The starting design was a 64-residue helical minibinder, modelled with its first and third helices against a largely helical surface of an HTH araC/xylS-type domain-containing protein from Pedobacter.

Target sequence, possibly a single domain: MKRLGEIKHAGETYIIYAAKADLSTEAYRSNPCLWRHFCQLVENHYLSTRRITFYANKLHLTISKLERLCKQQSGLSPSNFLLRRTLMEAEHLLQDTGMPLKEISYHLGFAQQSHFTQYFRHYKGISPGEFRKHMATVIHQDHHQ

Starting binder: MERFESDQEFIAHAWIILLVGGPAEREAVRRQIREYLAASRGRSPETRAKLERMLRYLEREERR

Predicted structure:
């Protein structure tokens, strides 16, 4: 692998390497230059936008290159990566707060609660309301243990 | 050893490990989060809250 240069953004430095077809999961752990920049953008913006064009533009990548980067580094498409990060926040709000489902949906940036419910059920296998109730049932059983 | 120039960079890295990392990576990140919280530095309340949420997420995942 040949180092091609650096990208500097928001006081951070990212190293660019020549494209290789044989990158492994270990490459994610040992060479995190452009990937870390994407992850930072996700953390800063995932509630405001999940449009992959926004992220690709900020990284100065084509959509195809962002897709490859994200797939190589995480095994996921950028859209699925962004959605999963969003649903991890949903789990927190459902388990650790009393926030109503409608307000959780708006906080997470879904245009409609029904979209939030559909995506959450796909990810977790049960609705957000059922997840919250299941958490309460598990907590009760853990309390007796 | 990985270096993080800001709390924001570490937080983003930590969420990635929670999302796609294996047991060894998750354990390493758990230790790093605890070190971040234990350091008596002027971290923002928002940053501390995010780090504490990550620890709760890891604890819940391990109970499964």
């Amino acid at each position: 692998m040949k180092r091609l240069g650096e990208i500097k953004h928001a006081g951070e430095t990212y190293i660019i390497y020549a494209a290789k077809a044989d990158l492994s999961t270990e490459a994610y752990r040992s060479n995190p230059c452009l990937w870390r920049h994407f992850c930072q953008l996700v953390e800063n913006h995932y509630l405001s936008t999940r449009r992959i064009t926004f992220y690709a533009n900020k990284l100065h990548l084509t959509i195809s290159k962002l897709e490859r980067l994200c797939k190589q580094q995480s095994g996921l498409s950028p859209s699925n990566f962004l959605l999963r990060r969003t649903l991890m926040e949903a789990e927190h709000l459902l388990q650790d707060t009393g926030m109503p489902l409608k307000e959780i949906s708006y906080h997470l940036g879904f245009a409609q609660q029904s979209h939030f419910t559909q995506y959450f059920r796909h990810y977790k296998g049960i609705s957000p309301g059922e997840f919250r109730k299941h958490m309460a049932t598990v907590i009760h059983q853990d309390h007796h243990q | 050893m990985e270096r993080f120039e800001s709390d924001q960079e570490f937080i983003a890295h930590a969420w990635i490990i929670l999302l796609v990392g294996g047991p060894a990576e998750r354990e390493a990140v758990r230790r790093q989060i605890r070190e971040y919280l234990a350091a008596s530095r002027g971290r923002s309340p928002e940053t501390r809250a995010k780090l504490e949420r990550m620890l709760r997420y890891l604890e819940r995942e391990e109970r499964r």

All structures and effects were computed, not determined by experiment. On binder helix 1, A12, W15, I16 and L19 covered a patch including target C39, F81 and M88. Helix 3 supplied salt bridges to target E89 and D96. At each step, a script changed the template, meaning the best design so far. Residues belong to the binder unless assigned to the target.

Step 1 changed R to G at position 3, I to E at 16 and R to Y at 56. R3 had grazed target R36, I16 had rested on target W35, C39 and F81, and R56 had paired with target D96. The variant was evaluated, and the predicted verdict was detrimental. No reliable pose emerged; burying a charge at 16 was one plausible cost.

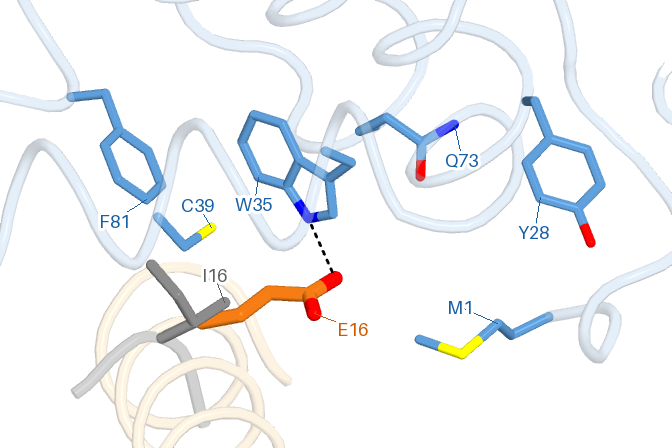
I to E at position 16 near target W35, C39 and F81, with the old side chain gray, the new orange and target residues blue. Each close-up shows one of several predicted models, with close polar atoms joined by dashes; the text counts only contacts that most of the models share.

Step 2 changed W to Q at position 15, L to V at 18 and A to R at 38. W15 had hydrogen-bonded to target E43 and lain against target R85 and M88, L18 had brushed that methionine, and A38 had no steady partner. For predicted binding, the combination was detrimental. Placement became uncertain, possibly because glutamine lacks the broad indole surface.

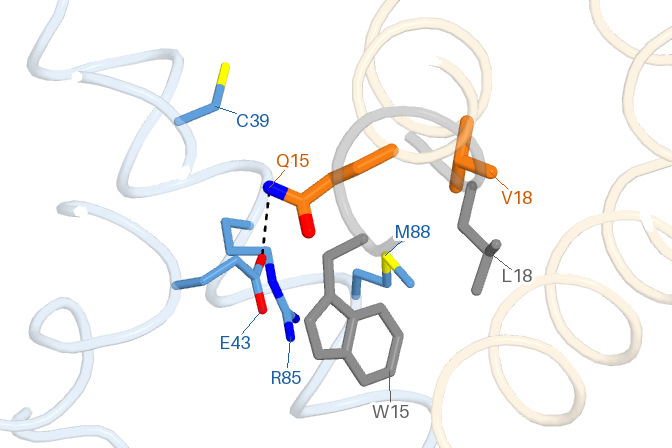
W to Q at position 15 and L to V at 18, near target E43, R85 and M88.

Step 3 changed E to R at position 35, a helix 2 site without lasting target contact. Carrying it, the binder was predicted to bind like the template. The pose shifted, but R35 also found no partner, which may explain why the charge reversal was tolerated.

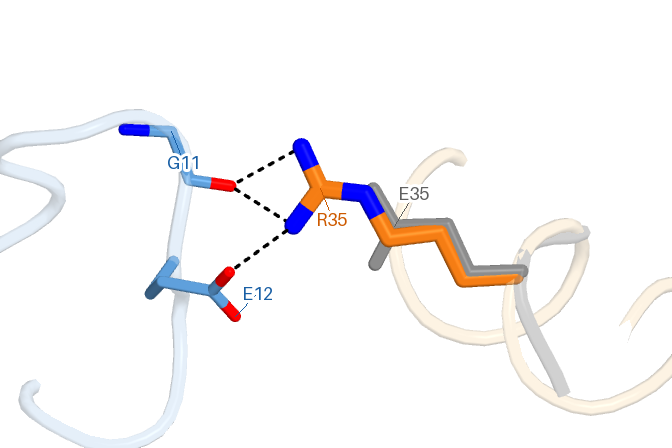
E to R at position 35, with target G11 and E12 and the old binder overlaid on the new pose.

Step 4 changed E to D at position 2, a loop residue packed against and salt-bridged to target R36. The computed verdict was inconsequential. The binder moved and the shorter D2 held no contact, suggesting that this bridge was dispensable.

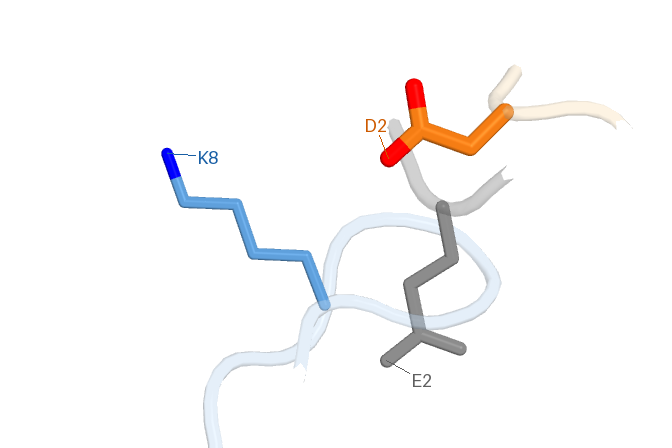
E to D at position 2, with target K8 and the old binder overlaid on the new pose.

Step 5 changed L to I at position 19, which had nestled among target F81, R84 and M88. As far as modelled binding went, this was detrimental, and no dependable pose remained. Isoleucine is similar in size and hydrophobicity but branches nearer the backbone, so shape probably mattered.

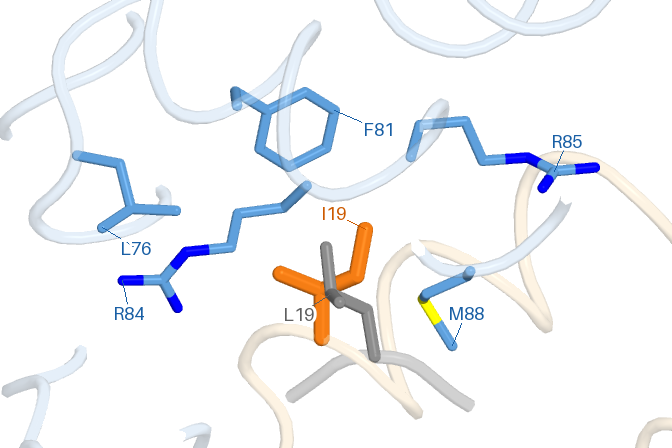
L to I at position 19, among target F81, R84 and M88.

Step 6 changed E to R at position 9, I to M at 17 and R to T at 56. E9 and R56 had formed salt bridges with target R36 and D96, respectively, while I17 had no regular contact. With these changes, the binder was expected to bind worse than the template. Its position was unresolved, though R9 may have repelled target R36, and threonine cannot form a salt bridge.

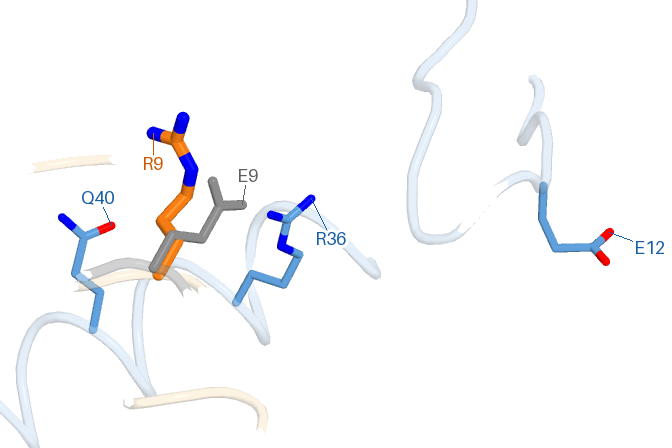
E to R at position 9, near target R36 and Q40.

Step 7 changed E to K at position 9, L to I at 19 and K to R at 50. E9 had paired with target R36, L19 had touched target F81, R84 and M88, and K50 had skimmed target E43. The calculation judged the variant detrimental and gave no trustworthy pose. I19 had been unfavorable alone, so any penalty from K9 could not be separated.

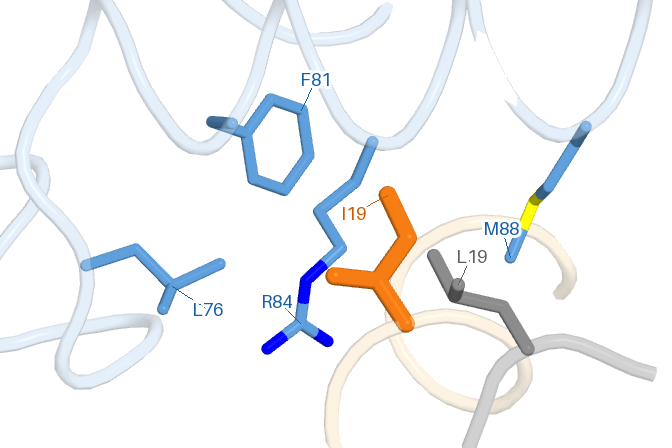
L to I at position 19, beside target L76, F81, R84 and M88.

Step 8 changed R to Y at position 64, the terminal residue, which had sat near the similarly charged target K124. In terms of predicted binding, the change was detrimental. The binder could not be placed reliably, and the earlier contacts did not explain why removing an apparent repulsion hurt.

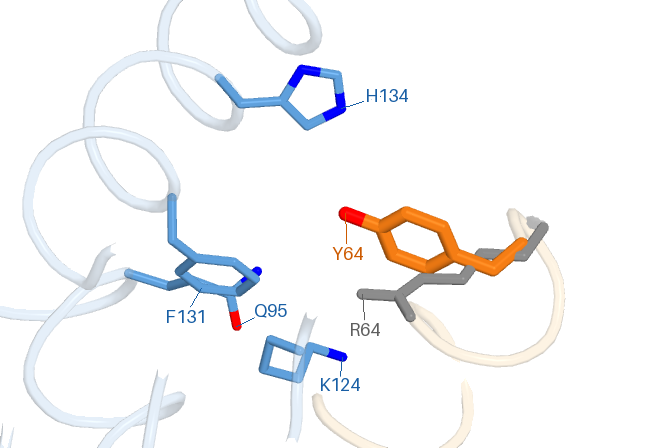
R to Y at position 64, overlaid on the earlier pose near target Q95, K124 and F131.

Step 9 changed A to Y at position 12, L to A at 19 and R to E at 60. A12 had fitted against target C39 and Q40, L19 against target F81, R84 and M88, and R60 had engaged target Q95 and D96. So altered, the binder was predicted to bind worse than the template, and its pose was unclear. Crowding at 12, lost packing at 19 and repulsion at 60 were all possible causes.

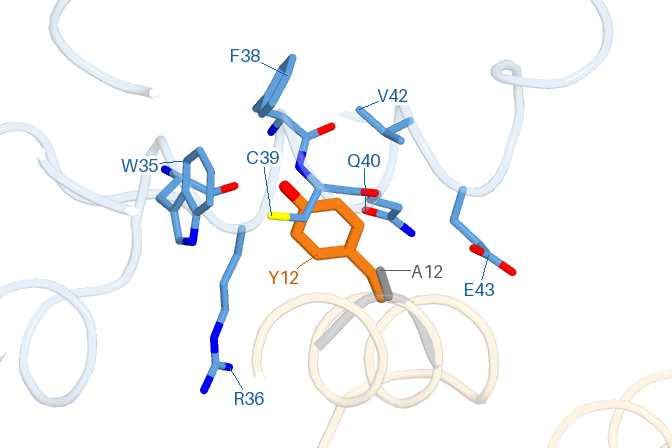
A to Y at position 12, overlaid on the earlier pose near target C39, Q40 and E43.

Step 10 changed R to Y at position 60, where arginine had packed and hydrogen-bonded with target Q95 and formed a salt bridge to target D96. The modelled verdict was detrimental. No firm pose was found, perhaps because tyrosine could not replace the charge pairing.

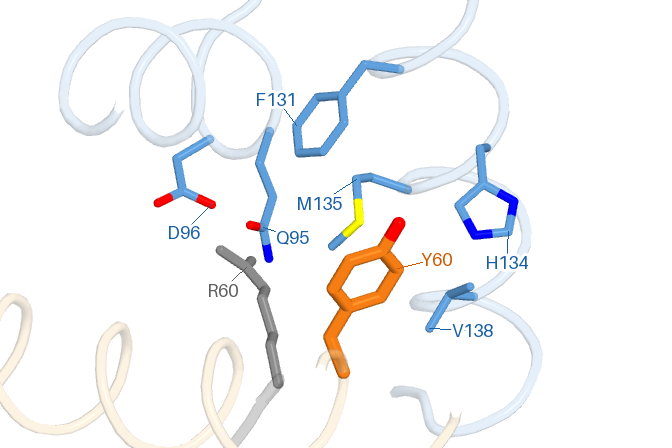
R to Y at position 60, near target Q95, D96 and F131.

Step 11 changed M to Q at position 54, a helix 3 residue with no consistent target contact. For computed binding, the change was beneficial, and the variant became the template. Q54 likewise had no partner, but the pose shifted and Q8 lost its hydrogen bond to target N44. The contacts did not explain the gain.

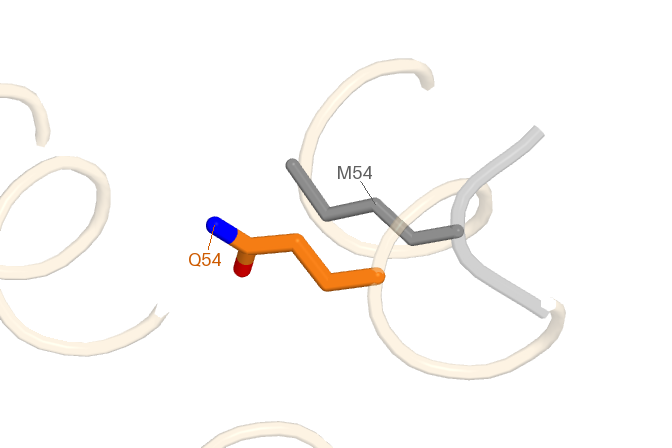
M to Q at position 54, with no target residue close enough to draw.

Step 12 changed E to Q at position 25, E to R at 35 and R to S at 53. Neither helix 2 glutamate had engaged the target, whereas R53 had bridged to target E89 and leaned on target H92. Carrying all three, the binder was predicted to bind far worse than the new template. Its placement was doubtful, with the loss of R53 the likeliest cause.

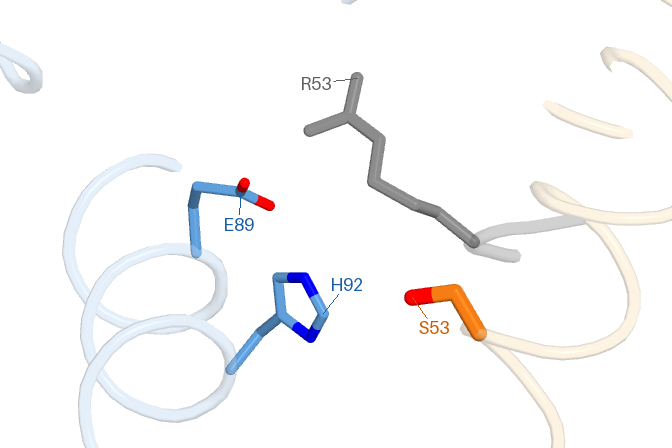
R to S at position 53, near target E89 and H92.

Step 13 changed W to Y at position 15, E to R at 35 and Y to F at 57. W15 had hydrogen-bonded to target E43 and pressed against target E43, R85 and M88. Y57 had also met that methionine, and E35 had no partner. The predicted verdict was strongly detrimental. No credible pose resulted; the smaller ring at 15 may have failed to reproduce tryptophan's packing and hydrogen bond.

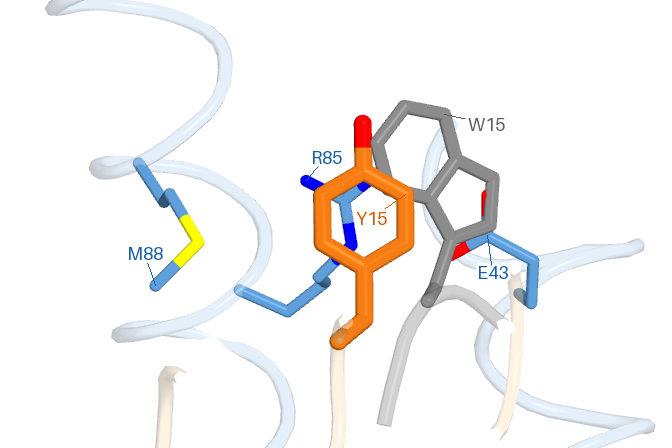
W to Y at position 15, near target E43, R85 and M88.

Step 14 changed W to Y at position 15, E to R at 35 and R to S at 53. W15 had contacted target E43, R85 and M88, R53 target E89 and H92, and E35 nothing consistently. As far as predicted binding went, the set was detrimental. The pose was again uncertain, plausibly because both interface helices were disturbed.

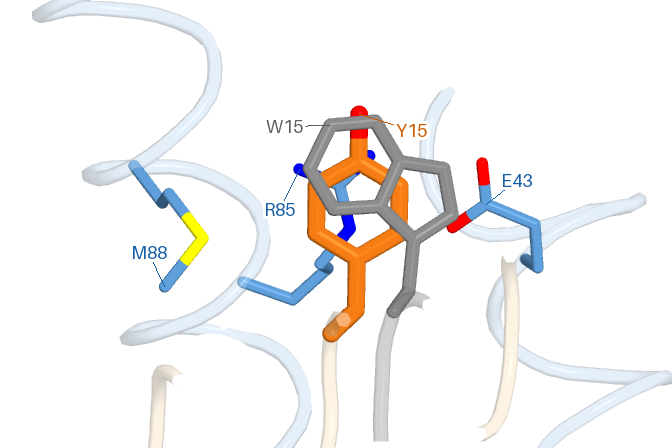
W to Y at position 15, with target E43, R85 and M88.

Step 15 changed A to E at position 28, R to S at 53 and Y to F at 57. A28 had lacked a steady partner, R53 had held target E89 and H92, and Y57 had touched target M88. This binder was expected to bind far worse than the template. It had no well-defined pose, and suspicion again fell on S53.

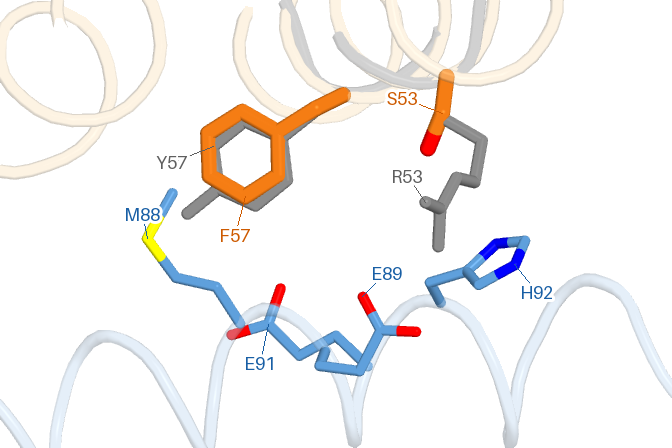
Y to F at position 57 and R to S at 53, overlaid on the earlier pose near target M88, E89 and H92.

Step 16 changed only R to S at position 53, the partner of target E89 and H92. The computed verdict was strongly detrimental, with no reliable placement. Short, neutral serine presumably supplied neither the salt bridge nor the packing, and could by itself account for the losses in steps 12, 14 and 15.

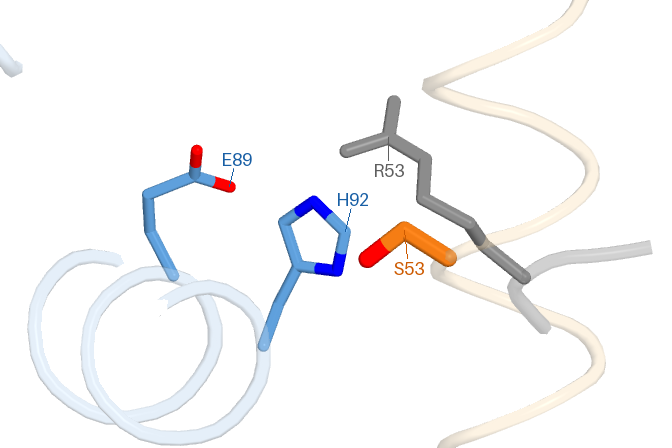
R to S at position 53, beside target E89 and H92.

Step 17 changed A to R at position 12, L to F at 19 and R to H at 64. In this template, A12 had lain against target Q40 and E43, L19 against target F81, R84 and M88, and R64 had no stable contact. For modelled binding, the combination was highly detrimental. The pose was indeterminate, and bulkier residues at 12 and 19 may have crowded the interface.

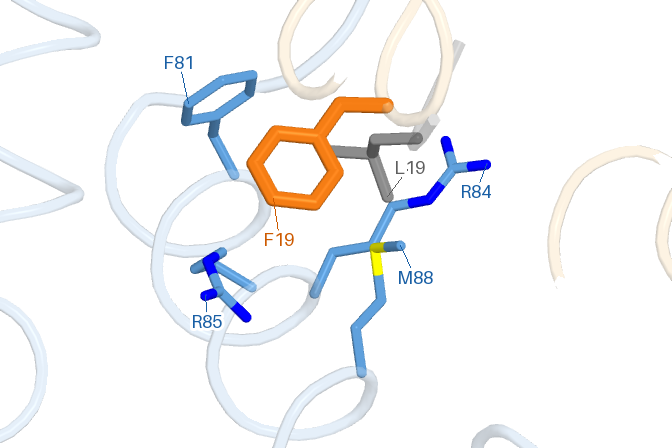
L to F at position 19, among target F81, R84, R85 and M88.

Step 18 changed I to A at position 16, A to R at 38 and Y to F at 57. I16 had covered target W35, C39 and F81, Y57 had met target M88, and A38 had no partner. Carrying these, the binder was predicted to bind far better than the template, and replaced it. A16 touched only target F81, F57 kept target M88, R38 remained unengaged, and L19 gained packing against target R85. A smaller residue at 16 may have let helix 1 settle better, but no change was isolated. R38 and F57 had both appeared in losing combinations, showing how little a group's result says about each member.

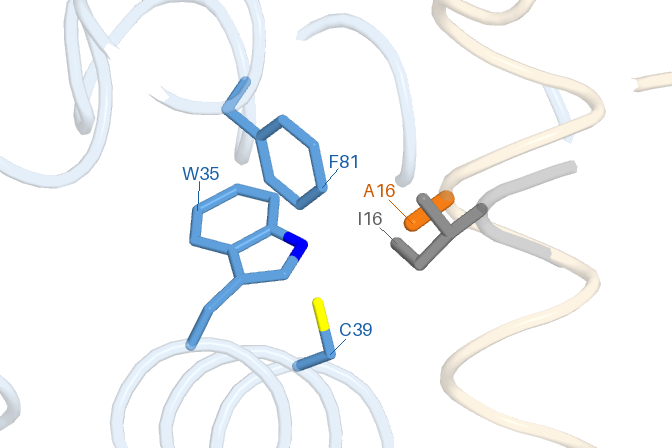
I to A at position 16, near target W35, C39 and F81.

Step 19 changed A to E at position 28, on helix 2 and without sustained target contact. The predicted verdict was inconsequential, and the template was retained. V20 gained packing against target F81, and F57 against target E91, but E28 found no partner, probably explaining the tolerance.

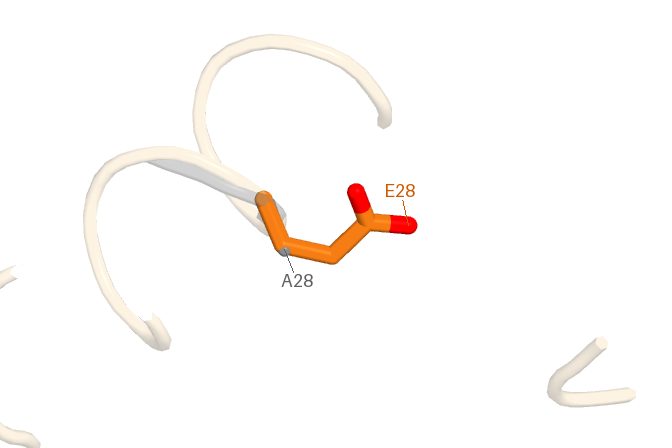
A to E at position 28, with no target residue near enough to draw.

The best design was that of step 18, predicted to bind far better than the start. It carried I to A at position 16, A to R at 38, M to Q at 54 and Y to F at 57.

Final binder: MERFESDQEFIAHAWAILLVGGPAEREAVRRQIREYLRASRGRSPETRAKLERQLRFLEREERR

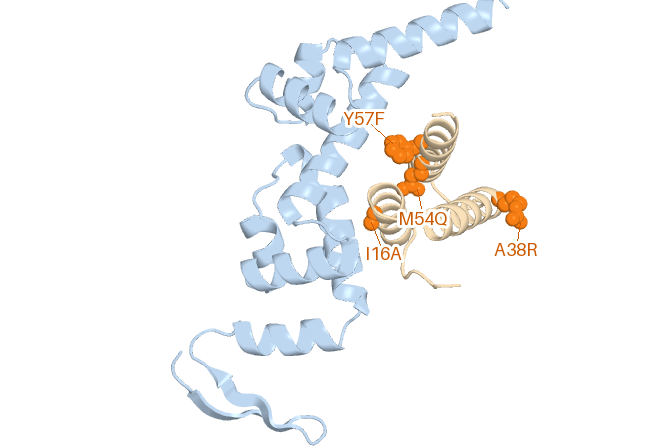
The final complex, with the target pale blue, the binder pale orange and side chains differing from the start as orange spheres.

Overall, the predictions favored a closely fitted, largely nonpolar face on helix 1: tryptophan at 15 across target E43, R85 and M88, leucine at 19 among target F81, R84, R85 and M88, and, on evidence from combined changes only, alanine at 12 and 16. On helix 3, they favored arginines at 53 and 60, opposite target E89 and D96. The best model also kept an aromatic ring at 57 against target M88, an acid at 9 facing target R36, and R64, now bridged to target E91. Glutamine was preferred at 54 despite making no steady contact.

The predictions argued against removing the arginines at 53, 60 or 64, or even subtly reshaping L19. Less certainly, they disfavored bulk at 12, a smaller residue at 15, negative charge at 16 and positive charge at 9. Positions 2, 28 and 35 tolerated the single changes tried.